Mutating an antibody Fv against a bacterial DUF5675 protein

A loop proline, with three antibody side chains gathered against it, is the landmark of this site on a bacterial DUF5675 domain-containing protein. Every structure and binding effect described here is computed rather than measured.

Target sequence: MTVHDFPRETLTLKRIRSGDDGVFGHLFRSKEQLGVTCEDPWNDNRRGKSCIPTGRYLCVPHSGTKYKGVWEVNGVPGRSAILIHAGYTIDDTQGCILVGQTFGYLSEKPAVLNSRLTLAKLKKLLPDQFILGIQDATNLKPSKE

Starting Fv: VH: DVQLQESGPSLVKPSQTLSLTCSVTGDSIIREAWSWIRKFPGNRLEYMGFVLGFGDSYYNPSLKSRISITRDTSKNQYYLDLNSVTTEDTATYYCANGNFDYWGQGTLVTVSA VL: DIVLTQSPATLSVTPGNSVSLSCRASQSVDDDLHWYQQKSHESPRLLIKYSTTLESGIPSRFSGSGSGTDFTLSINSVETEDFGMYFCQQSASTNFTFGGGTKLEIK

Predicted starting complex, target first:
């Protein structure tokens, strides 16, 4: 038995669109798309206001009281309590990663939809710990529309 | 308890590469980000950058053309390479975690002809 | 880069008196401002995180205040072990920066 078990699963979050109403991406395991994501706009990693920097992070189960059955993204410099959790638009997060099944709109705001169902699906598919690789794919710059 | 220890040469000639090692004990380096900071003569501190436990790095823009911060998870170590040094790179170099809760003791590196 | 300007550069104090150290940011850093002490031949030591939160194990005579651009570290009844350098640091941007420091010395 090793002193530390290395995570064997890696997810990729590819950010494909960036705008004032959010940063939107695709969530993959290898080549399989597991869902879509919504994050706050990039604001220089500012706590409570920005999505986190690109890179590979350890994700572990979160043990807080407000959000149950979610993952925490570890090791973000200058940040804490960065969660992968349910929600629809940037109004539902202060720097966390929201997951959903498809992109859409709520009250004319860009959104991810079916977020709670998607989180439940991910809890079923994924181990307690995994690597999350966050990539900037906005150089393809799909229209915000 | 997490502990950090810098090691490497104390004297480097101009134009060479300054290479330092930080050894981390008490936890696995995959759990956090790991930083290098330097303190110049005159007490000015400069953040140099970090490496994530899985290898991604961020560098201070003023150093970006000549800095590399890397790690080796099997040795539980991370590294600083600073290329093309000048006498202006003479400083005490510290390793620290990403939120600066833990610091090494620092190592003075003198760049001199 | 966010510039942090500390004042005064040097502060002479008789033990037992209280002092305040200033850090000013070139733009708002919200409460993402931290304070460190560095004694001679030692590493920096975190005192205050997020402007006001005392780090575990730090004496209660240290306190921090401020938000936005103006921040203060206060030391109530300075003790002889408090002499040394004090630095502020911001984490409101990816490129963390430090202030130029205040040297606290015996009068």

Antibody residues carry H: for the heavy chain or L: for the light chain, and target residues have no prefix. Numbering is sequential along each chain and follows no antibody scheme.

That proline, Pro77, meets H:Ala33, H:Phe50 and L:Phe96. CDR-H2 covers the strand from Gly55 to Leu58, while the light chain makes polar contacts with Asp44, Arg46 and Arg47. Each variant is compared with the reference, the best design so far, beginning with the starting Fv.

H:L52S/L:A92D changes a CDR-H2 leucine that rests on Gly55 and Tyr57, and a CDR-L3 alanine whose backbone hydrogen-bonds to Arg46. Predicted affinity is far lower. No reliable model of the complex emerges, so contacts cannot show which mutation is responsible.

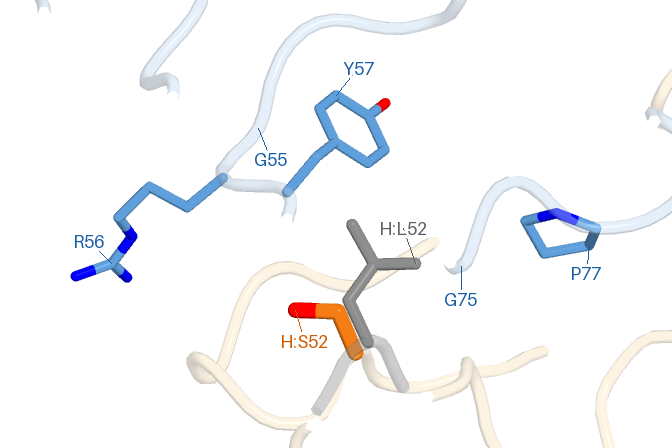
H:L52S near Gly55, Tyr57 and Pro77, with the old side chain gray, the new one orange and target residues blue. These views use one predicted model apiece and draw its polar contacts as dashes; the discussion ignores those that don't recur across predictions.

H:S28P/H:N99P replaces a CDR-H1 serine with no lasting target contact and a CDR-H3 asparagine that hydrogen-bonds to the Gly78 backbone. The pair is expected to hurt badly. Neither proline engages the target steadily. The lost bond may matter, as may the restriction proline places on the shape of either loop.

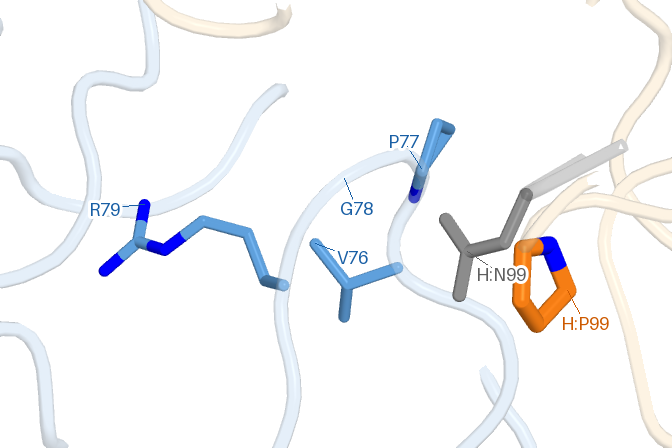
H:N99P beside Pro77, Gly78 and Arg79.

L:S93H alters a CDR-L3 serine that hydrogen-bonds to Asp44. It is predicted to impair binding. Histidine keeps that bond, but L:Ser28 loses its backbone bond to Arg46 and L:Thr94 its backbone-to-backbone bond with Asp44. The larger ring probably displaces its neighbors.

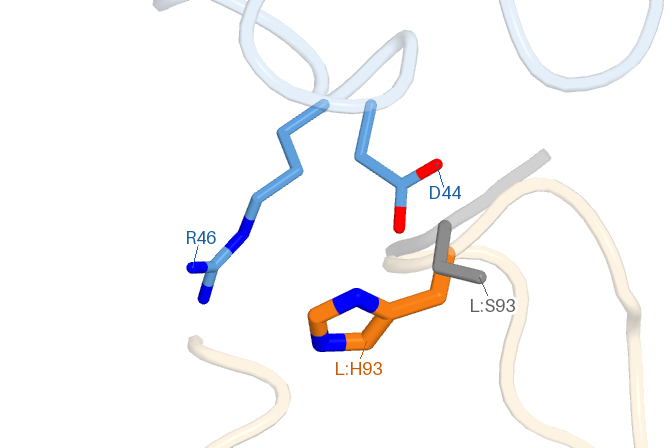
L:S93H with Asp44 and Arg46.

Next door, L:T94S trims a threonine that holds Asp44 through both backbone and side-chain hydrogen bonds. Predicted affinity is about the same, and threonine stays. Serine lies against Asp44 and retains most of the bonding, losing the link from its side chain to the Asp44 backbone. That link appears dispensable.

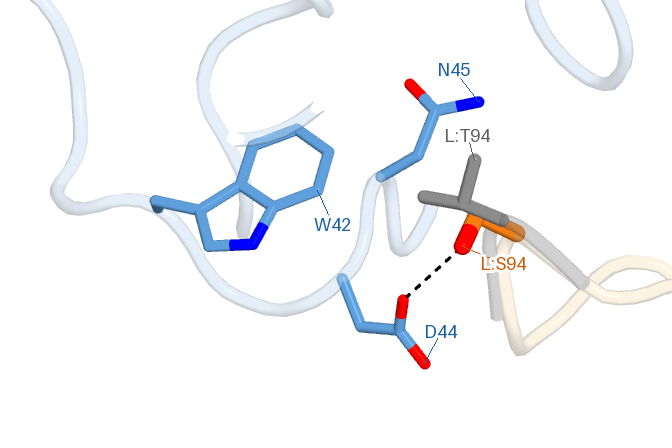
L:T94S with Trp42, Asp44 and Asn45.

L:A92E puts an acid in place of the alanine whose backbone bonds to Arg46. This is predicted to impair binding severely. Glutamate lies along Arg46 and forms a salt bridge, but the original backbone bond disappears, as do hydrogen bonds from L:Ser28 to Arg46 and from L:Ser93 and the L:Thr94 backbone to Asp44. One charge pair seems a poor exchange for this network.

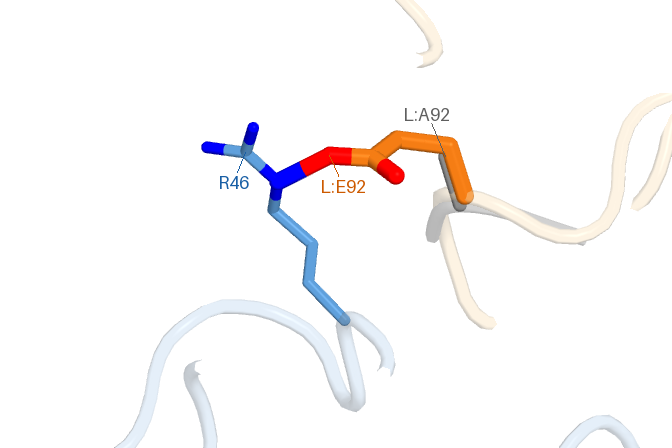
L:A92E beside Arg46.

H:E32V/H:G55S changes two peripheral residues, a CDR-H1 glutamate that grazes Gly75 and a CDR-H2 glycine that grazes Arg56. Predicted affinity is much lower. The variant cannot be placed on the target with confidence, which leaves the cause open.

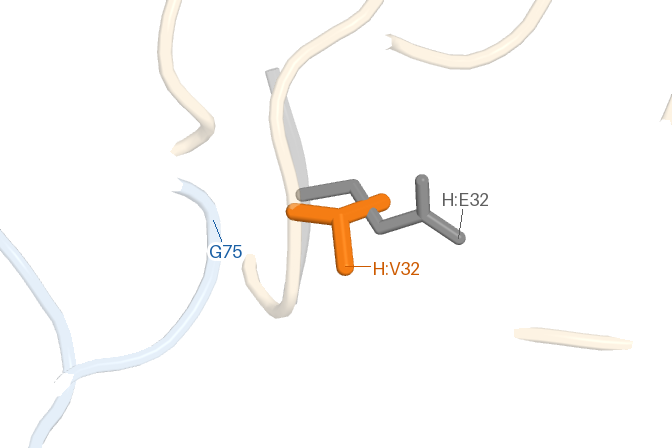
H:E32V near Gly75.

H:E32L/H:N99M replaces the same glutamate near Gly75 along with the asparagine bonded to Gly78. Together they are expected to hurt. Leucine remains marginal, methionine leans on Gly78 and Arg79, and H:Leu52 gains contact with Pro77. The added packing may not repay the lost hydrogen bond, though the two mutations cannot be separated.

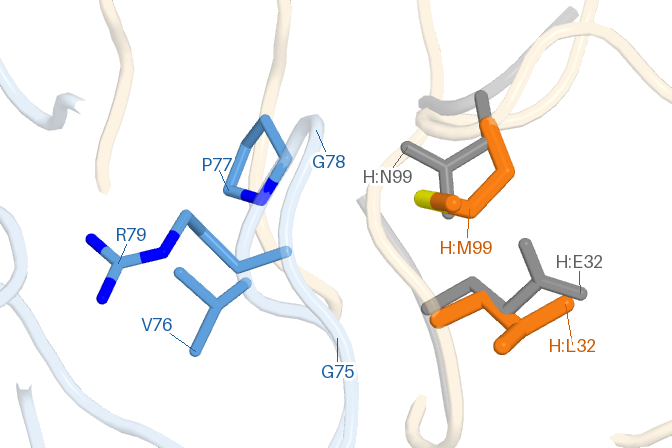
H:N99M and H:E32L along the loop from Gly75 to Arg79.

In H:L52I/L:Y50V, the leucine on Gly55 and Tyr57 changes along with a CDR-L2 tyrosine that lies against Arg47. Predicted affinity is lower. Isoleucine keeps the leucine's partners and adds Arg56, but valine scarcely reaches Arg47, and L:Ser93 and L:Thr94 each lose a bond to Asp44. Aromatic rings pair well with arginine's flat head group, so removing the tyrosine is one plausible cost.

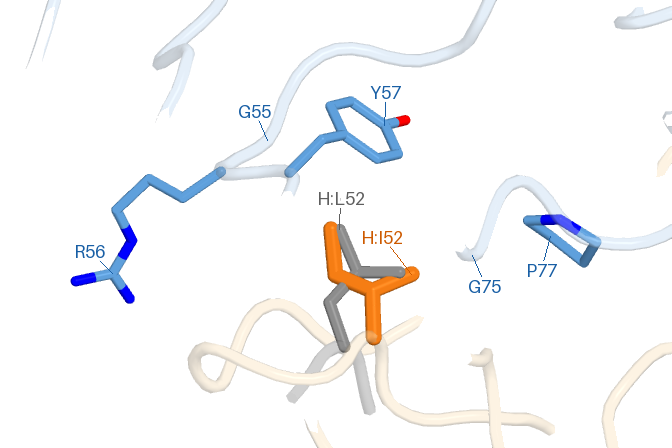
H:L52I near Gly55, Arg56 and Tyr57.

H:F100L shrinks a CDR-H3 phenylalanine that has no persistent contact with the target. The mutation is predicted to improve binding, and this variant replaces the starting Fv as the reference. Leucine makes no steady contact either, so the interface does not explain the gain. An indirect effect on how the loop sits is possible.

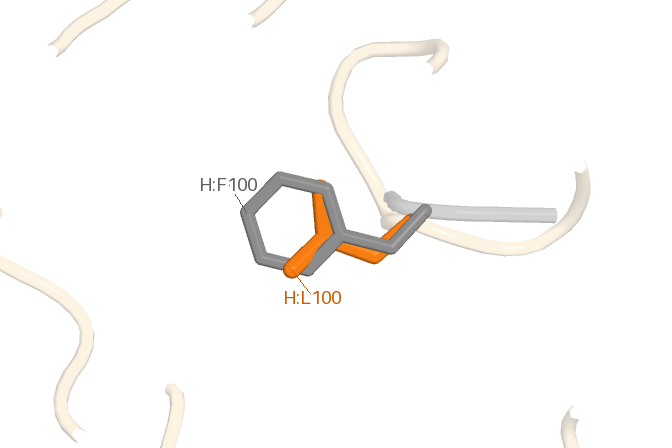
H:F100L, with no target residue close enough to draw.

L:V29I enlarges a CDR-L1 valine that brushes Arg46. Predicted binding is essentially unchanged, and the mutation is not kept. Isoleucine is just as peripheral, although L:Asp32 gains a salt bridge to Arg46 and L:Phe96 reaches Gly78. Extra contacts in a model need not bring a gain.

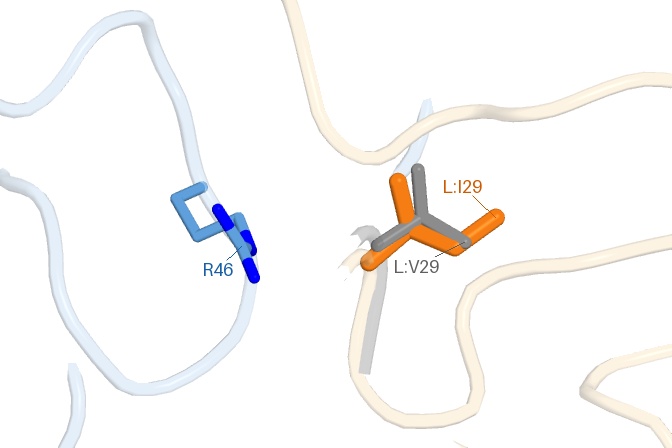
L:V29I beside Arg46.

H:G55Q gives a side chain to the CDR-H2 glycine at the edge of Arg56. It is expected to hurt. Glutamine hardly engages Arg56, and the contact L:Phe96 gains with Gly78 does not account for a loss. The loop may need glycine's backbone freedom, which would also fit the earlier variant with serine here.

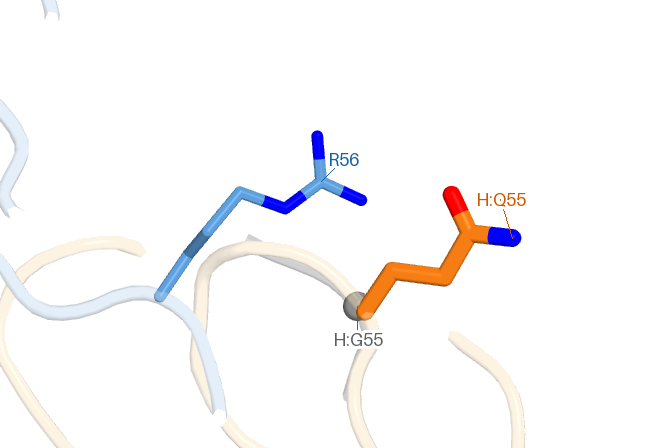
H:G55Q beside Arg56.

L:T94I removes the hydroxyl of the threonine bonded to Asp44 and adds nonpolar bulk. Predicted affinity is higher, so the mutation joins H:F100L in the reference. Isoleucine keeps the backbone-to-backbone bond and fits against Asp44, Asn45 and Pro53, while L:Phe96 picks up Gly78. Taken with the neutral serine result, this suggests that the position has room to fill and that packing can outweigh the hydroxyl's bonds.

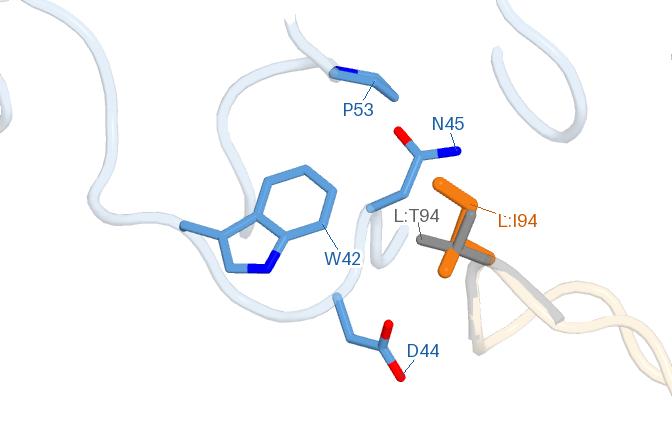
L:T94I with Trp42, Asp44, Asn45 and Pro53.

L:T52S shortens a CDR-L2 threonine with no stable target contact. The expected effect is neutral, and the reference stands. Serine likewise finds no partner, consistent with a conservative change outside the interface.

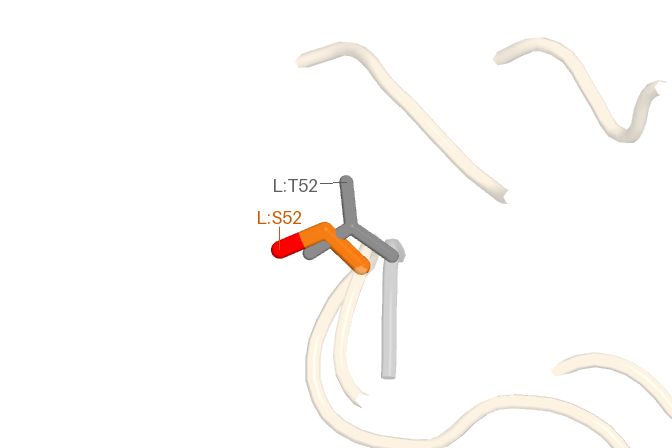
L:T52S, with no target residue near enough to show.

H:A33Y places a large ring where a CDR-H1 alanine meets Pro77. It is predicted to impair binding greatly. Tyrosine spreads over Gly75, Val76 and Pro77 and bonds to the Gly78 backbone, and some packing is added elsewhere. However, H:Asn99 loses its own bond to Gly78, L:Asp30 loses a salt bridge to Lys49, and L:Ile94 leaves Asn45. Such scattered losses suggest that the ring shifts the whole Fv.

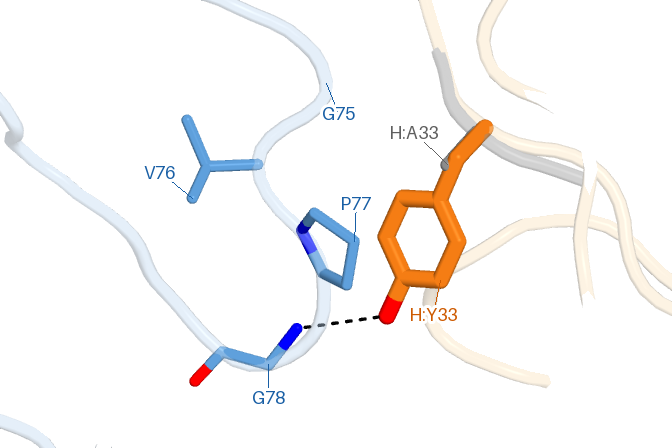
H:A33Y with Gly75, Val76, Pro77 and Gly78.

H:E32N/L:D32S removes two negative charges, the heavy-chain glutamate skirting Gly75 and a CDR-L1 aspartate that forms a salt bridge with Arg47. The pair is expected to help, and both mutations enter the reference. The new residues only skim Gly75 and Arg47, respectively, but H:Asn99 gains a hydrogen bond to the Arg79 backbone and L:Tyr50 gains one to the Gly78 backbone. The Fv may settle better against this loop, though neither mutation can be credited alone.

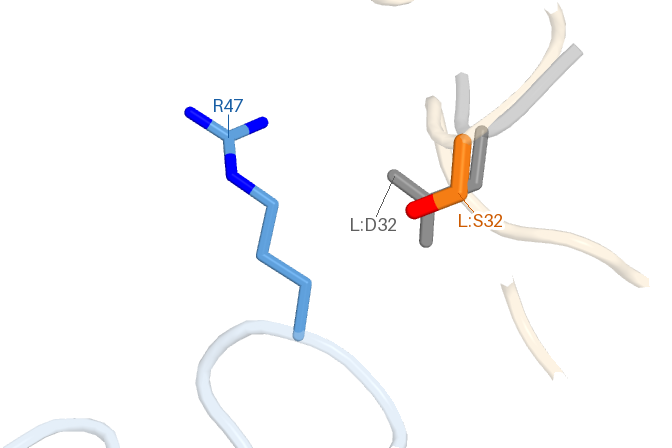
L:D32S beside Arg47.

H:F54W enlarges a CDR-H2 phenylalanine nestled among Phe6, Arg56, Tyr57, Leu58 and Ile131, with its backbone bonded to Arg56. Predicted affinity is lower. Tryptophan keeps Arg56 and Ile131 and reaches Pro7, but gives up Phe6, Tyr57 and Leu58. New contacts from H:Tyr58 to Pro53 and Thr54 do not compensate. The smaller ring probably fits this largely nonpolar patch better.

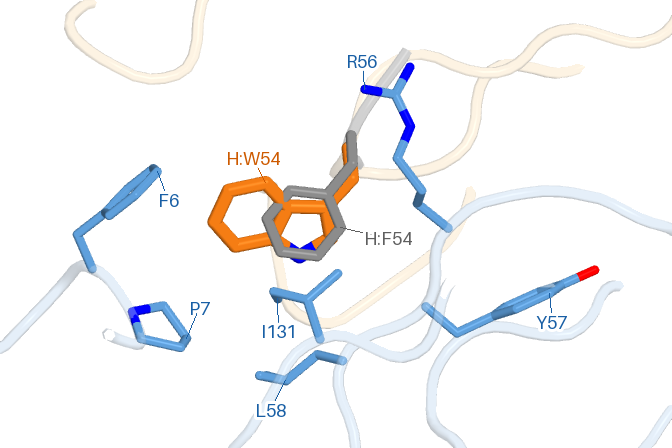
H:F54W with Phe6, Pro7, Arg56, Tyr57, Leu58 and Ile131.

The best design is H:E32N/H:F100L/L:D32S/L:T94I. Its predicted binding is far better than that of the starting Fv, and its interface is modelled with confidence.

Final Fv: VH: DVQLQESGPSLVKPSQTLSLTCSVTGDSIIRNAWSWIRKFPGNRLEYMGFVLGFGDSYYNPSLKSRISITRDTSKNQYYLDLNSVTTEDTATYYCANGNLDYWGQGTLVTVSA VL: DIVLTQSPATLSVTPGNSVSLSCRASQSVDDSLHWYQQKSHESPRLLIKYSTTLESGIPSRFSGSGSGTDFTLSINSVETEDFGMYFCQQSASINFTFGGGTKLEIK

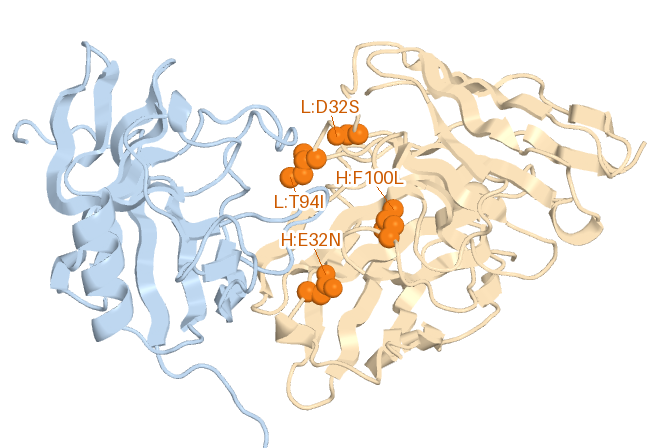
The final complex, with the target pale blue, the Fv pale orange and side chains that differ from the start as orange spheres.

Against this target, the predictions favor phenylalanine at H:54 on the patch around Tyr57, flanked by leucine at H:52, glycine at H:55 and an aspartate at H:56 that pairs with Arg56. Around Pro77 they favor a small alanine at H:33 alongside the rings of H:Phe50 and L:Phe96, with H:Asn99 and L:Tyr50 bonding to the adjoining target backbone. The basic loop is met by L:Asp30, which pairs with Arg46 and Lys49, and L:Asp31, which pairs with Arg47. Of these positions, only H:33, H:54 and H:55 are tested singly.

In CDR-L3, the predictions favor small residues at L:92 and L:93 and a nonpolar isoleucine at L:94 that preserves the backbone bond to Asp44. They also prefer leucine at H:100, off the interface, and neutral polar residues at H:32 and L:32 taken together. They disfavor the paired loop prolines, extra bulk at H:33, H:54, H:55 or L:93, and an acid at L:92, where even a new salt bridge comes at the expense of the surrounding hydrogen bonds.